A valine sits exposed on a helix of the target, between an arginine and a pair of lysines, forming a small hydrophobic spot on a positively charged surface. The target is a helix-turn-helix domain protein from Syntrophorhabdaceae, and the binder is a 90-residue helical minibinder. Every structure here, and every gain, loss or tie, is estimated by computation and not measured.

Target sequence: MKATTVTELRRYITPKQAASIYGFSAGYLANLRVKKKGPPFYIRGRKILYRVTDFEAWVTECPVKTTESVN

Starting binder: SAEIKRIVAENLKSPKLMMDALRYIAEIGRKKGLIPEDNVRVLESLGAYDEEDPDDQGYMELNLFLLAVEELGVPKSVIIEAIERVKAAQ

Computed backbone of the complex, before any changes:
Amino acid sequence: MKATTVTELRRYITPKQAASIYGFSAGYLANLRVKKKGPPFYIRGRKILYRVTDFEAWVTECPVKTTESVN
Amino acid sequence: SAEIKRIVAENLKSPKLMMDALRYIAEIGRKKGLIPEDNVRVLESLGAYDEEDPDDQGYMELNLFLLAVEELGVPKSVIIEAIERVKAAQ
């Protein structure tokens, strides 16, 4: 075991970091913010941050069950 | 509108200039009471990047800029004023 995920070591991440860790584009995340969708975010000066727990809750909000697990 | 798209495209020719304009839009809108605070905070976020990360250049393109000013209710006069501030800073 090398390490757990980077997210277990961080409380807050930038949009660039969220895109890198979770595979979203920065543009997609910015579009969500324009539409007031996606996880809540925080602004300090010129920096924005997502709380990792909020981001992960948003990612897993509406799971889709697989048909293979039914039978 | 077509007019706003042309003005923006002609005067804000880089992602950095568009991000600068969004920060001015947020400032002007808040100071003059022309844009709701929740929308101002979203506009601020679109002009933001991590200055302590040399690889973080932020993200902006023309279509996102235009979507933002439309969705967040930015008056044309505020857009024009912000563009004037960007040009004055060059």

The site runs from the target's helical residues A26, G27, A30, N31, R33, V34 and K35, through loop residues K36 and F41, to I43, R46, K47 and I48 in and between its strands. Target K16 lies on another helix. The binder meets this surface mainly with helix 3, helix 4 and the acidic loop between them. Each trial is built on, and compared with, the best design so far, called the template.

## Trial 1: Y49->F

Binder Y49, in the loop, forms a backbone-to-backbone hydrogen bond with target R46, and Y49->F removes its hydroxyl. The calculation is indifferent, and the template stays. F49 keeps the bond, as expected for a main-chain interaction, although binder V42 loses contact with target R33.

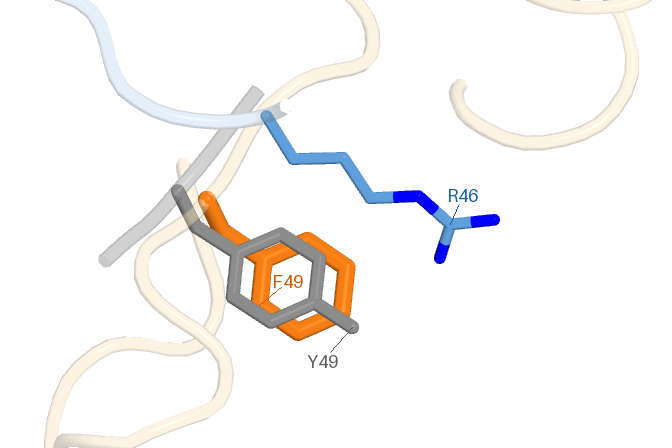
Y49->F beside target R46, with the old side chain in gray, the new one in orange and the target in blue. Dashes in these pictures mark polar contacts in a single prediction; some don't hold up in repeat predictions, and the text doesn't count them.

## Trial 2: D38->Y and A68->L

Binder D38 on helix 3 only grazes target K36, while A68 on helix 4 rests against target V34. Together, D38->Y and A68->L are strongly disfavored by the calculation. The variant cannot be placed reliably on the target. Leucine may crowd V34, but the tyrosine could also be responsible.

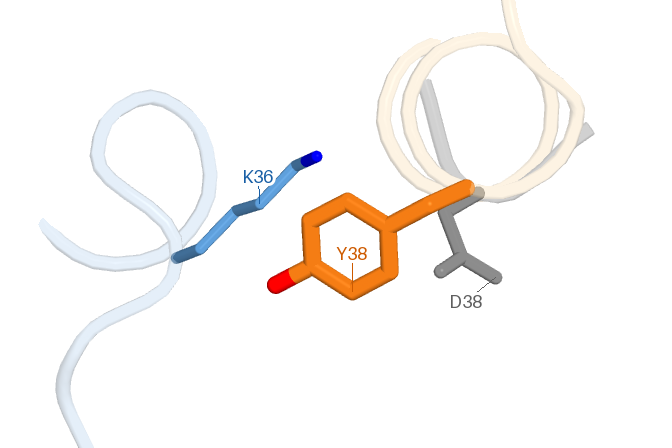
D38->Y near target K36, with the variant overlaid on the template's pose.

## Trial 3: R23->M and V42->S

Binder R23 on helix 2 lies against target R46 despite their like charges, and V42 on helix 3 touches target R33. The calculation disfavors R23->M with V42->S, and the pose becomes uncertain. Losing hydrophobic surface at 42 may cost more than relieving the repulsion gains, though the pair is not separated.

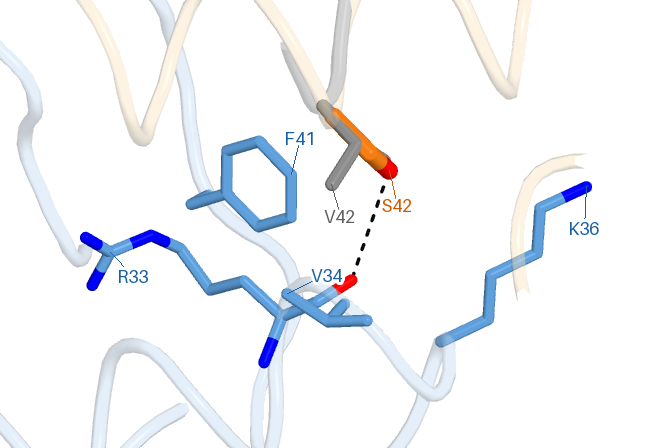
V42->S among target R33, V34, K36 and F41.

## Trial 4: N39->Y and L46->F

On binder helix 3, N39 hydrogen-bonds to target K36 and L46 covers target A30 and V34. N39->Y and L46->F make both aromatic, a combination disfavored by the calculation. No dependable pose emerges. Either the hydrogen bond is missed or a rigid ring fits the helix surface less well than leucine, or perhaps both.

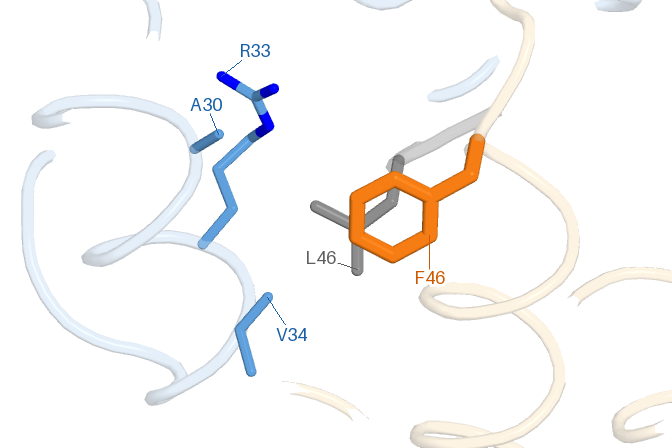
L46->F facing target A30, R33 and V34.

## Trial 5: D55->A and D56->S

Both binder aspartates meet target K16 from the loop, D55 by a backbone hydrogen bond and D56 by simple contact. D55->A with D56->S comes out about even, so the template is kept. Neither new residue holds a steady contact, and binder D50 loses its salt bridge to target K47. New contacts, from binder S45 to target R33 and binder Y59 to target A30, may compensate.

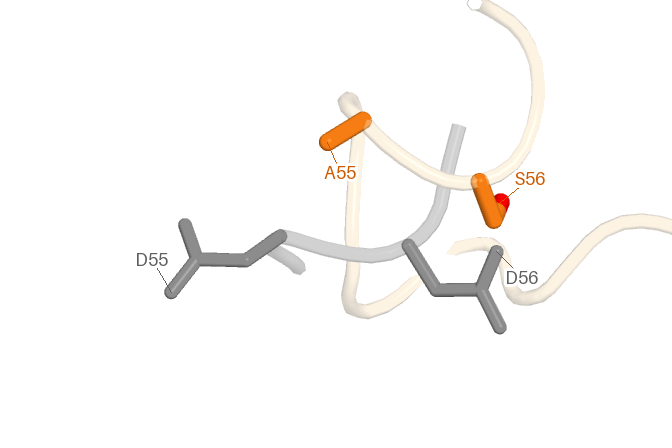
D55->A and D56->S, with the old binder overlaid on the new pose and no target residue near enough to draw.

## Trial 6: E51->D and A68->E

E51->D shortens a binder loop residue that forms a salt bridge with target R46, and A68->E replaces the alanine against target V34. The calculation disfavors this pair heavily and finds no convincing placement. A large, charged side chain pressed against valine is a plausible cause, but the shorter acid may contribute.

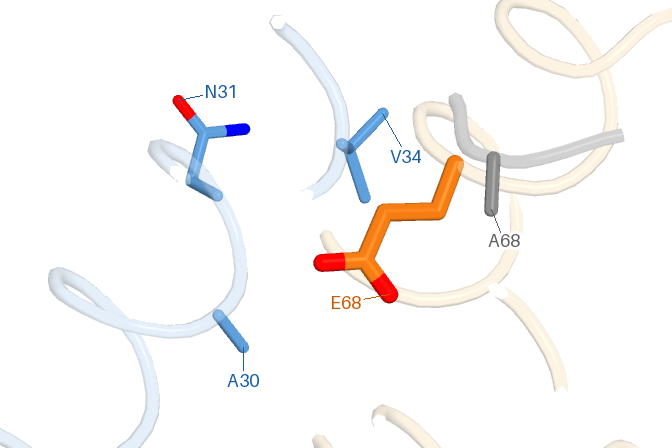
A68->E opposite target A30, N31 and V34.

## Trial 7: V42->W

V42->W puts the largest side chain where binder valine touches target R33. It is strongly disfavored by the calculation, and the binding mode is no longer well defined. With no other substitution present, the likely explanation is that the indole is too big for the space beside target R33 and F41.

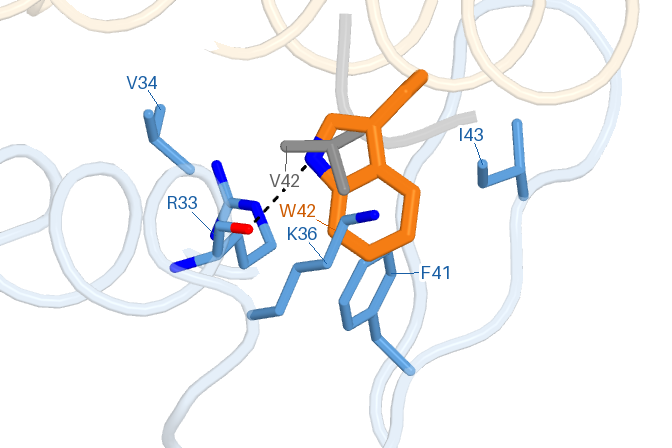
V42->W among target R33, V34, K36, F41 and I43.

## Trial 8: E51->T

Binder E51 both lies along target R46 and pairs with its charge. E51->T makes little difference to the calculation and is not adopted. Threonine still touches R46 without the salt bridge, suggesting that this probably water-exposed ion pair adds little.

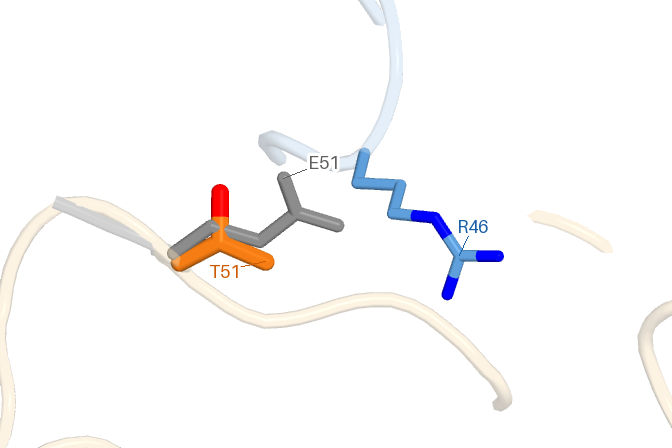
E51->T next to target R46.

## Trial 9: D55->A

Here D55->A is made alone, at the binder residue with a backbone hydrogen bond to target K16. The result is neutral, leaving the template unchanged. A55 only brushes K16, and binder D56 loses its contact too. As in trial 5, this stretch of loop appears to provide little grip.

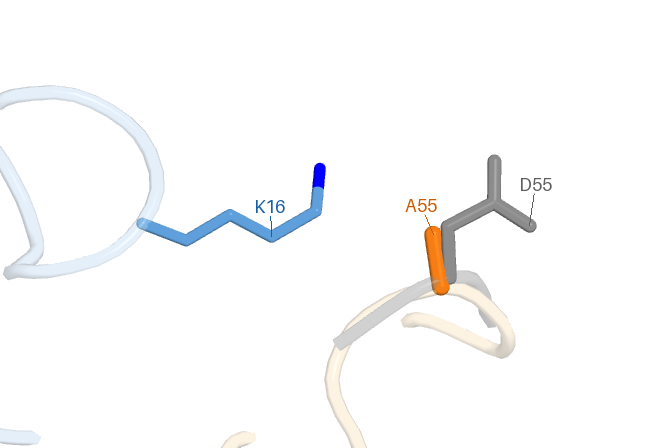
D55->A near target K16.

## Trial 10: A68->I

A68->I enlarges the binder alanine that meets target V34 while keeping it hydrophobic. The calculation disfavors it, and the pose is unreliable. This isolates position 68: helix 4 seems to approach V34 so closely that little more than a methyl group fits. Crowding would also be consistent with the leucine and glutamate variants.

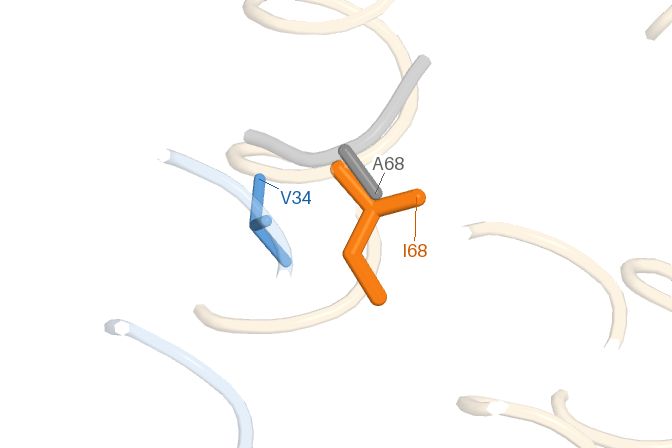
A68->I against target V34.

## Trial 11: D55->K and A68->I

D55->K reverses a binder charge beside target K16, and A68->I again replaces the alanine on target V34. The pair is disfavored by a wide margin, with no trustworthy pose. Since the drop exceeds that for A68->I alone, the lysine probably adds a penalty. Position 55 can give up its negative charge, but a positive one may repel K16.

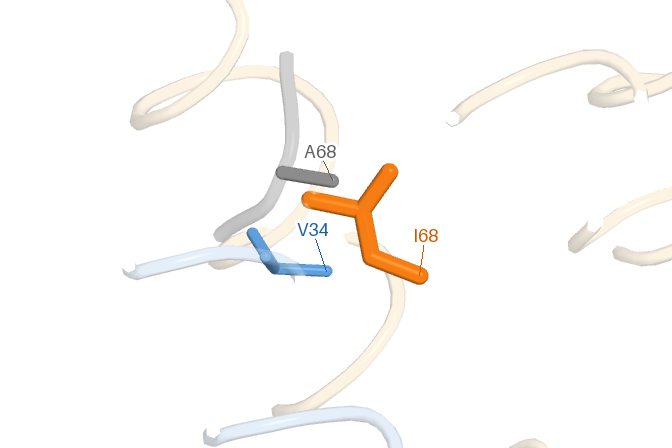
A68->I beside target V34, in the variant that also carries D55->K.

## Trial 12: R23->K and Y59->E

Binder R23 touches target R46, and the loop residue Y59 lies over target A26 and G27. With R23->K and Y59->E, the calculation sees essentially a tie, and the template remains. K23 is still a like charge near R46, and E59 retains contact with A26. Elsewhere, binder V42 shifts from target R33 to F41, binder S45 loses its R33 hydrogen bond, and binder L67 reaches target N31 and K35. These exchanges may roughly cancel.

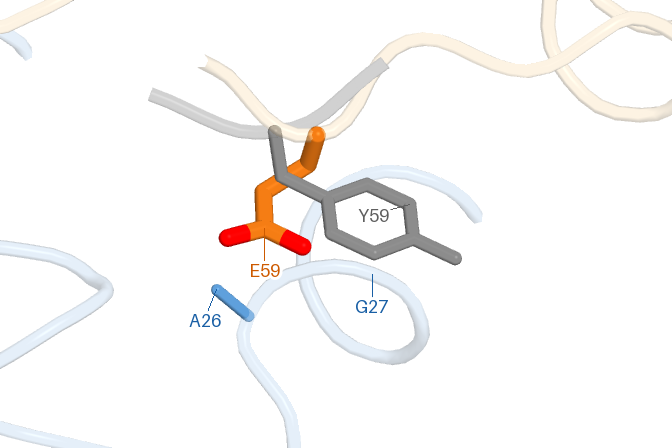
Y59->E over target A26 and G27.

## Trial 13: E71->Q

Binder E71 on helix 4 leans against target V34, and E71->Q removes its charge. The calculation has no clear preference, so glutamate stays. Q71 makes the same contact, which suggests that the charge matters little here despite the target lysines nearby.

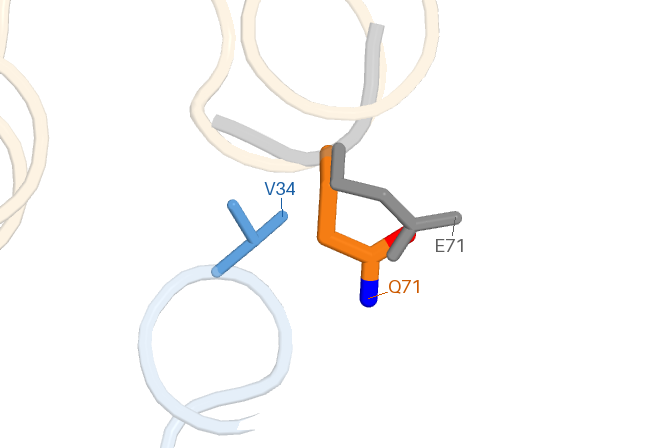
E71->Q alongside target V34.

## Trial 14: Y59->D and L67->G

Binder Y59 covers target A26 and G27, and L67 on helix 4 sits against target V34. Y59->D combined with L67->G is disfavored by the calculation. Both new residues make only glancing contact, and binder D50 and D56 stop touching target K47 and K16, respectively. Because position 59 accepted glutamate, glycine is the stronger suspect: it uncovers V34 and tends to destabilize helices. The short aspartate may still share the cost.

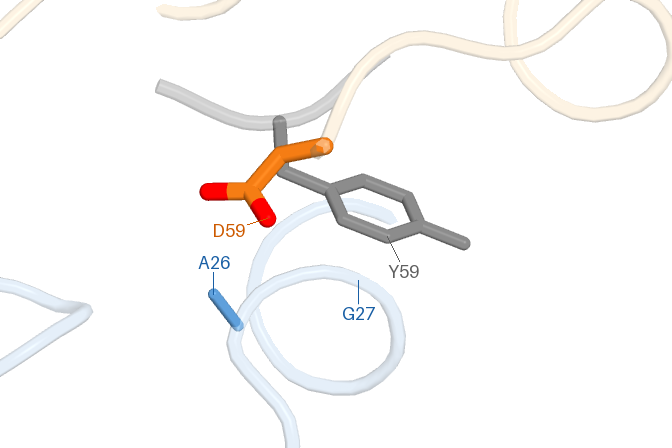
Y59->D above target A26 and G27.

## Trial 15: V42->I

V42->I adds one carbon to the binder valine that touches target R33. It is favored by the calculation and becomes the template. I42 rests against target F41, binder R41 gains a hydrogen bond to the backbone of target I43, and binder L67 extends to target N31 and K35. Binder S45 gives up its contacts with R33 and F41, and binder R23 its contact with R46. Isoleucine plausibly fills a space that serine leaves empty and tryptophan overfills. A similar rearrangement was neutral in trial 12, so the new contacts may not be the whole explanation.

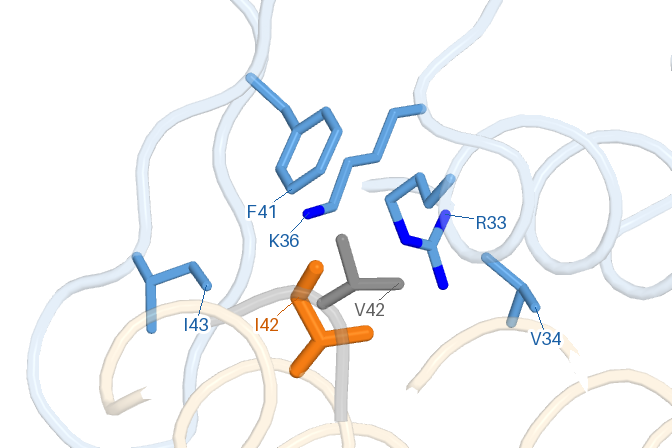
V42->I among target R33, V34, K36, F41 and I43.

## Trial 16: E71->N and I80->D

Binder E71 touches target V34, whereas I80 on helix 5 has no lasting contact with the target. The calculation disfavors E71->N with I80->D relative to the new template. N71 hydrogen-bonds to the backbone of V34 and D80 remains off the interface, so these contacts do not explain the loss. Replacing isoleucine with a charged residue may disturb the binder's own fold.

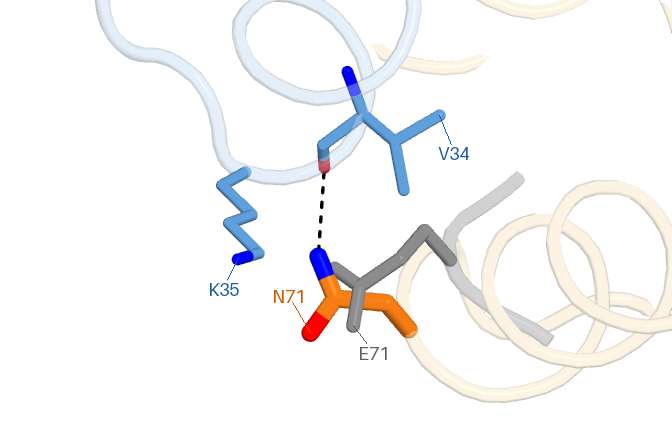
E71->N near target V34 and K35.

## Trial 17: A48->V and E71->N

Binder A48, in the loop, touches target R46, and E71 lies against target V34. A48->V together with E71->N is favored by the calculation, and both enter the template. Each keeps its partner, while binder Y59 gains target A30 and binder L64 loses target N31. Valine may cover more of the arginine's hydrocarbon stem, but neither substitution is tested alone. Asparagine is evidently acceptable at 71, which points to I80->D as the likelier problem in trial 16.

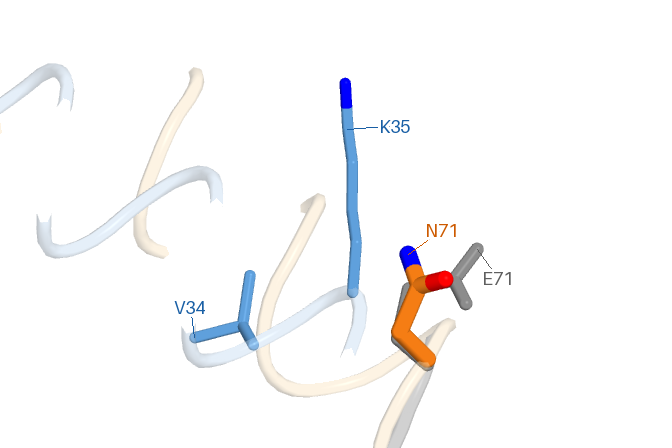
E71->N beside target V34 and K35, in the variant that also carries A48->V.

## The resulting design

The best design overall carries V42->I, A48->V and E71->N. The calculation favors it strongly over the start and models its interface with confidence.

Final binder: SAEIKRIVAENLKSPKLMMDALRYIAEIGRKKGLIPEDNVRILESLGVYDEEDPDDQGYMELNLFLLAVENLGVPKSVIIEAIERVKAAQ

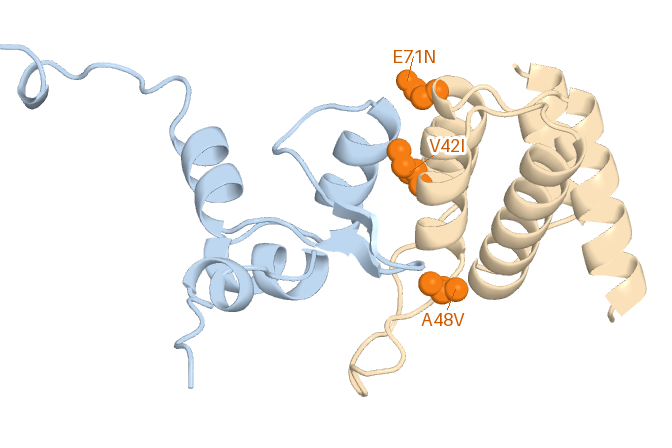
The final complex, with the target in pale blue, the binder in pale orange and the side chains that differ from the start as orange spheres.

## What this target wants

The predictions favor close-fitting, modestly sized hydrophobic side chains at the center of this basic site. Target V34 is surrounded by binder L67, A68 and N71, with L64 on neighboring A30. Position 68 does best as alanine, 67 is best left as leucine, and 71 accepts a neutral amide. Against target F41, binder position 42 prefers isoleucine, and valine at 48 suits the contact with target R46.

Around this center, the final model has binder N39 hydrogen-bonded to target K36, R41 to the backbone of target I43, S45 against target I48, and Y59 over target A26, G27 and A30. Binder E52 and D53 form salt bridges with target K47 and K16, while the acids at 51, 55 and 56 appear dispensable.

The predictions argue most clearly against extra bulk at binder position 68 and tryptophan at 42. With less certainty, since these came in pairs, they also discourage serine at 42, aromatics at 39 and 46, lysine at 55, glycine at 67 and aspartate at 80.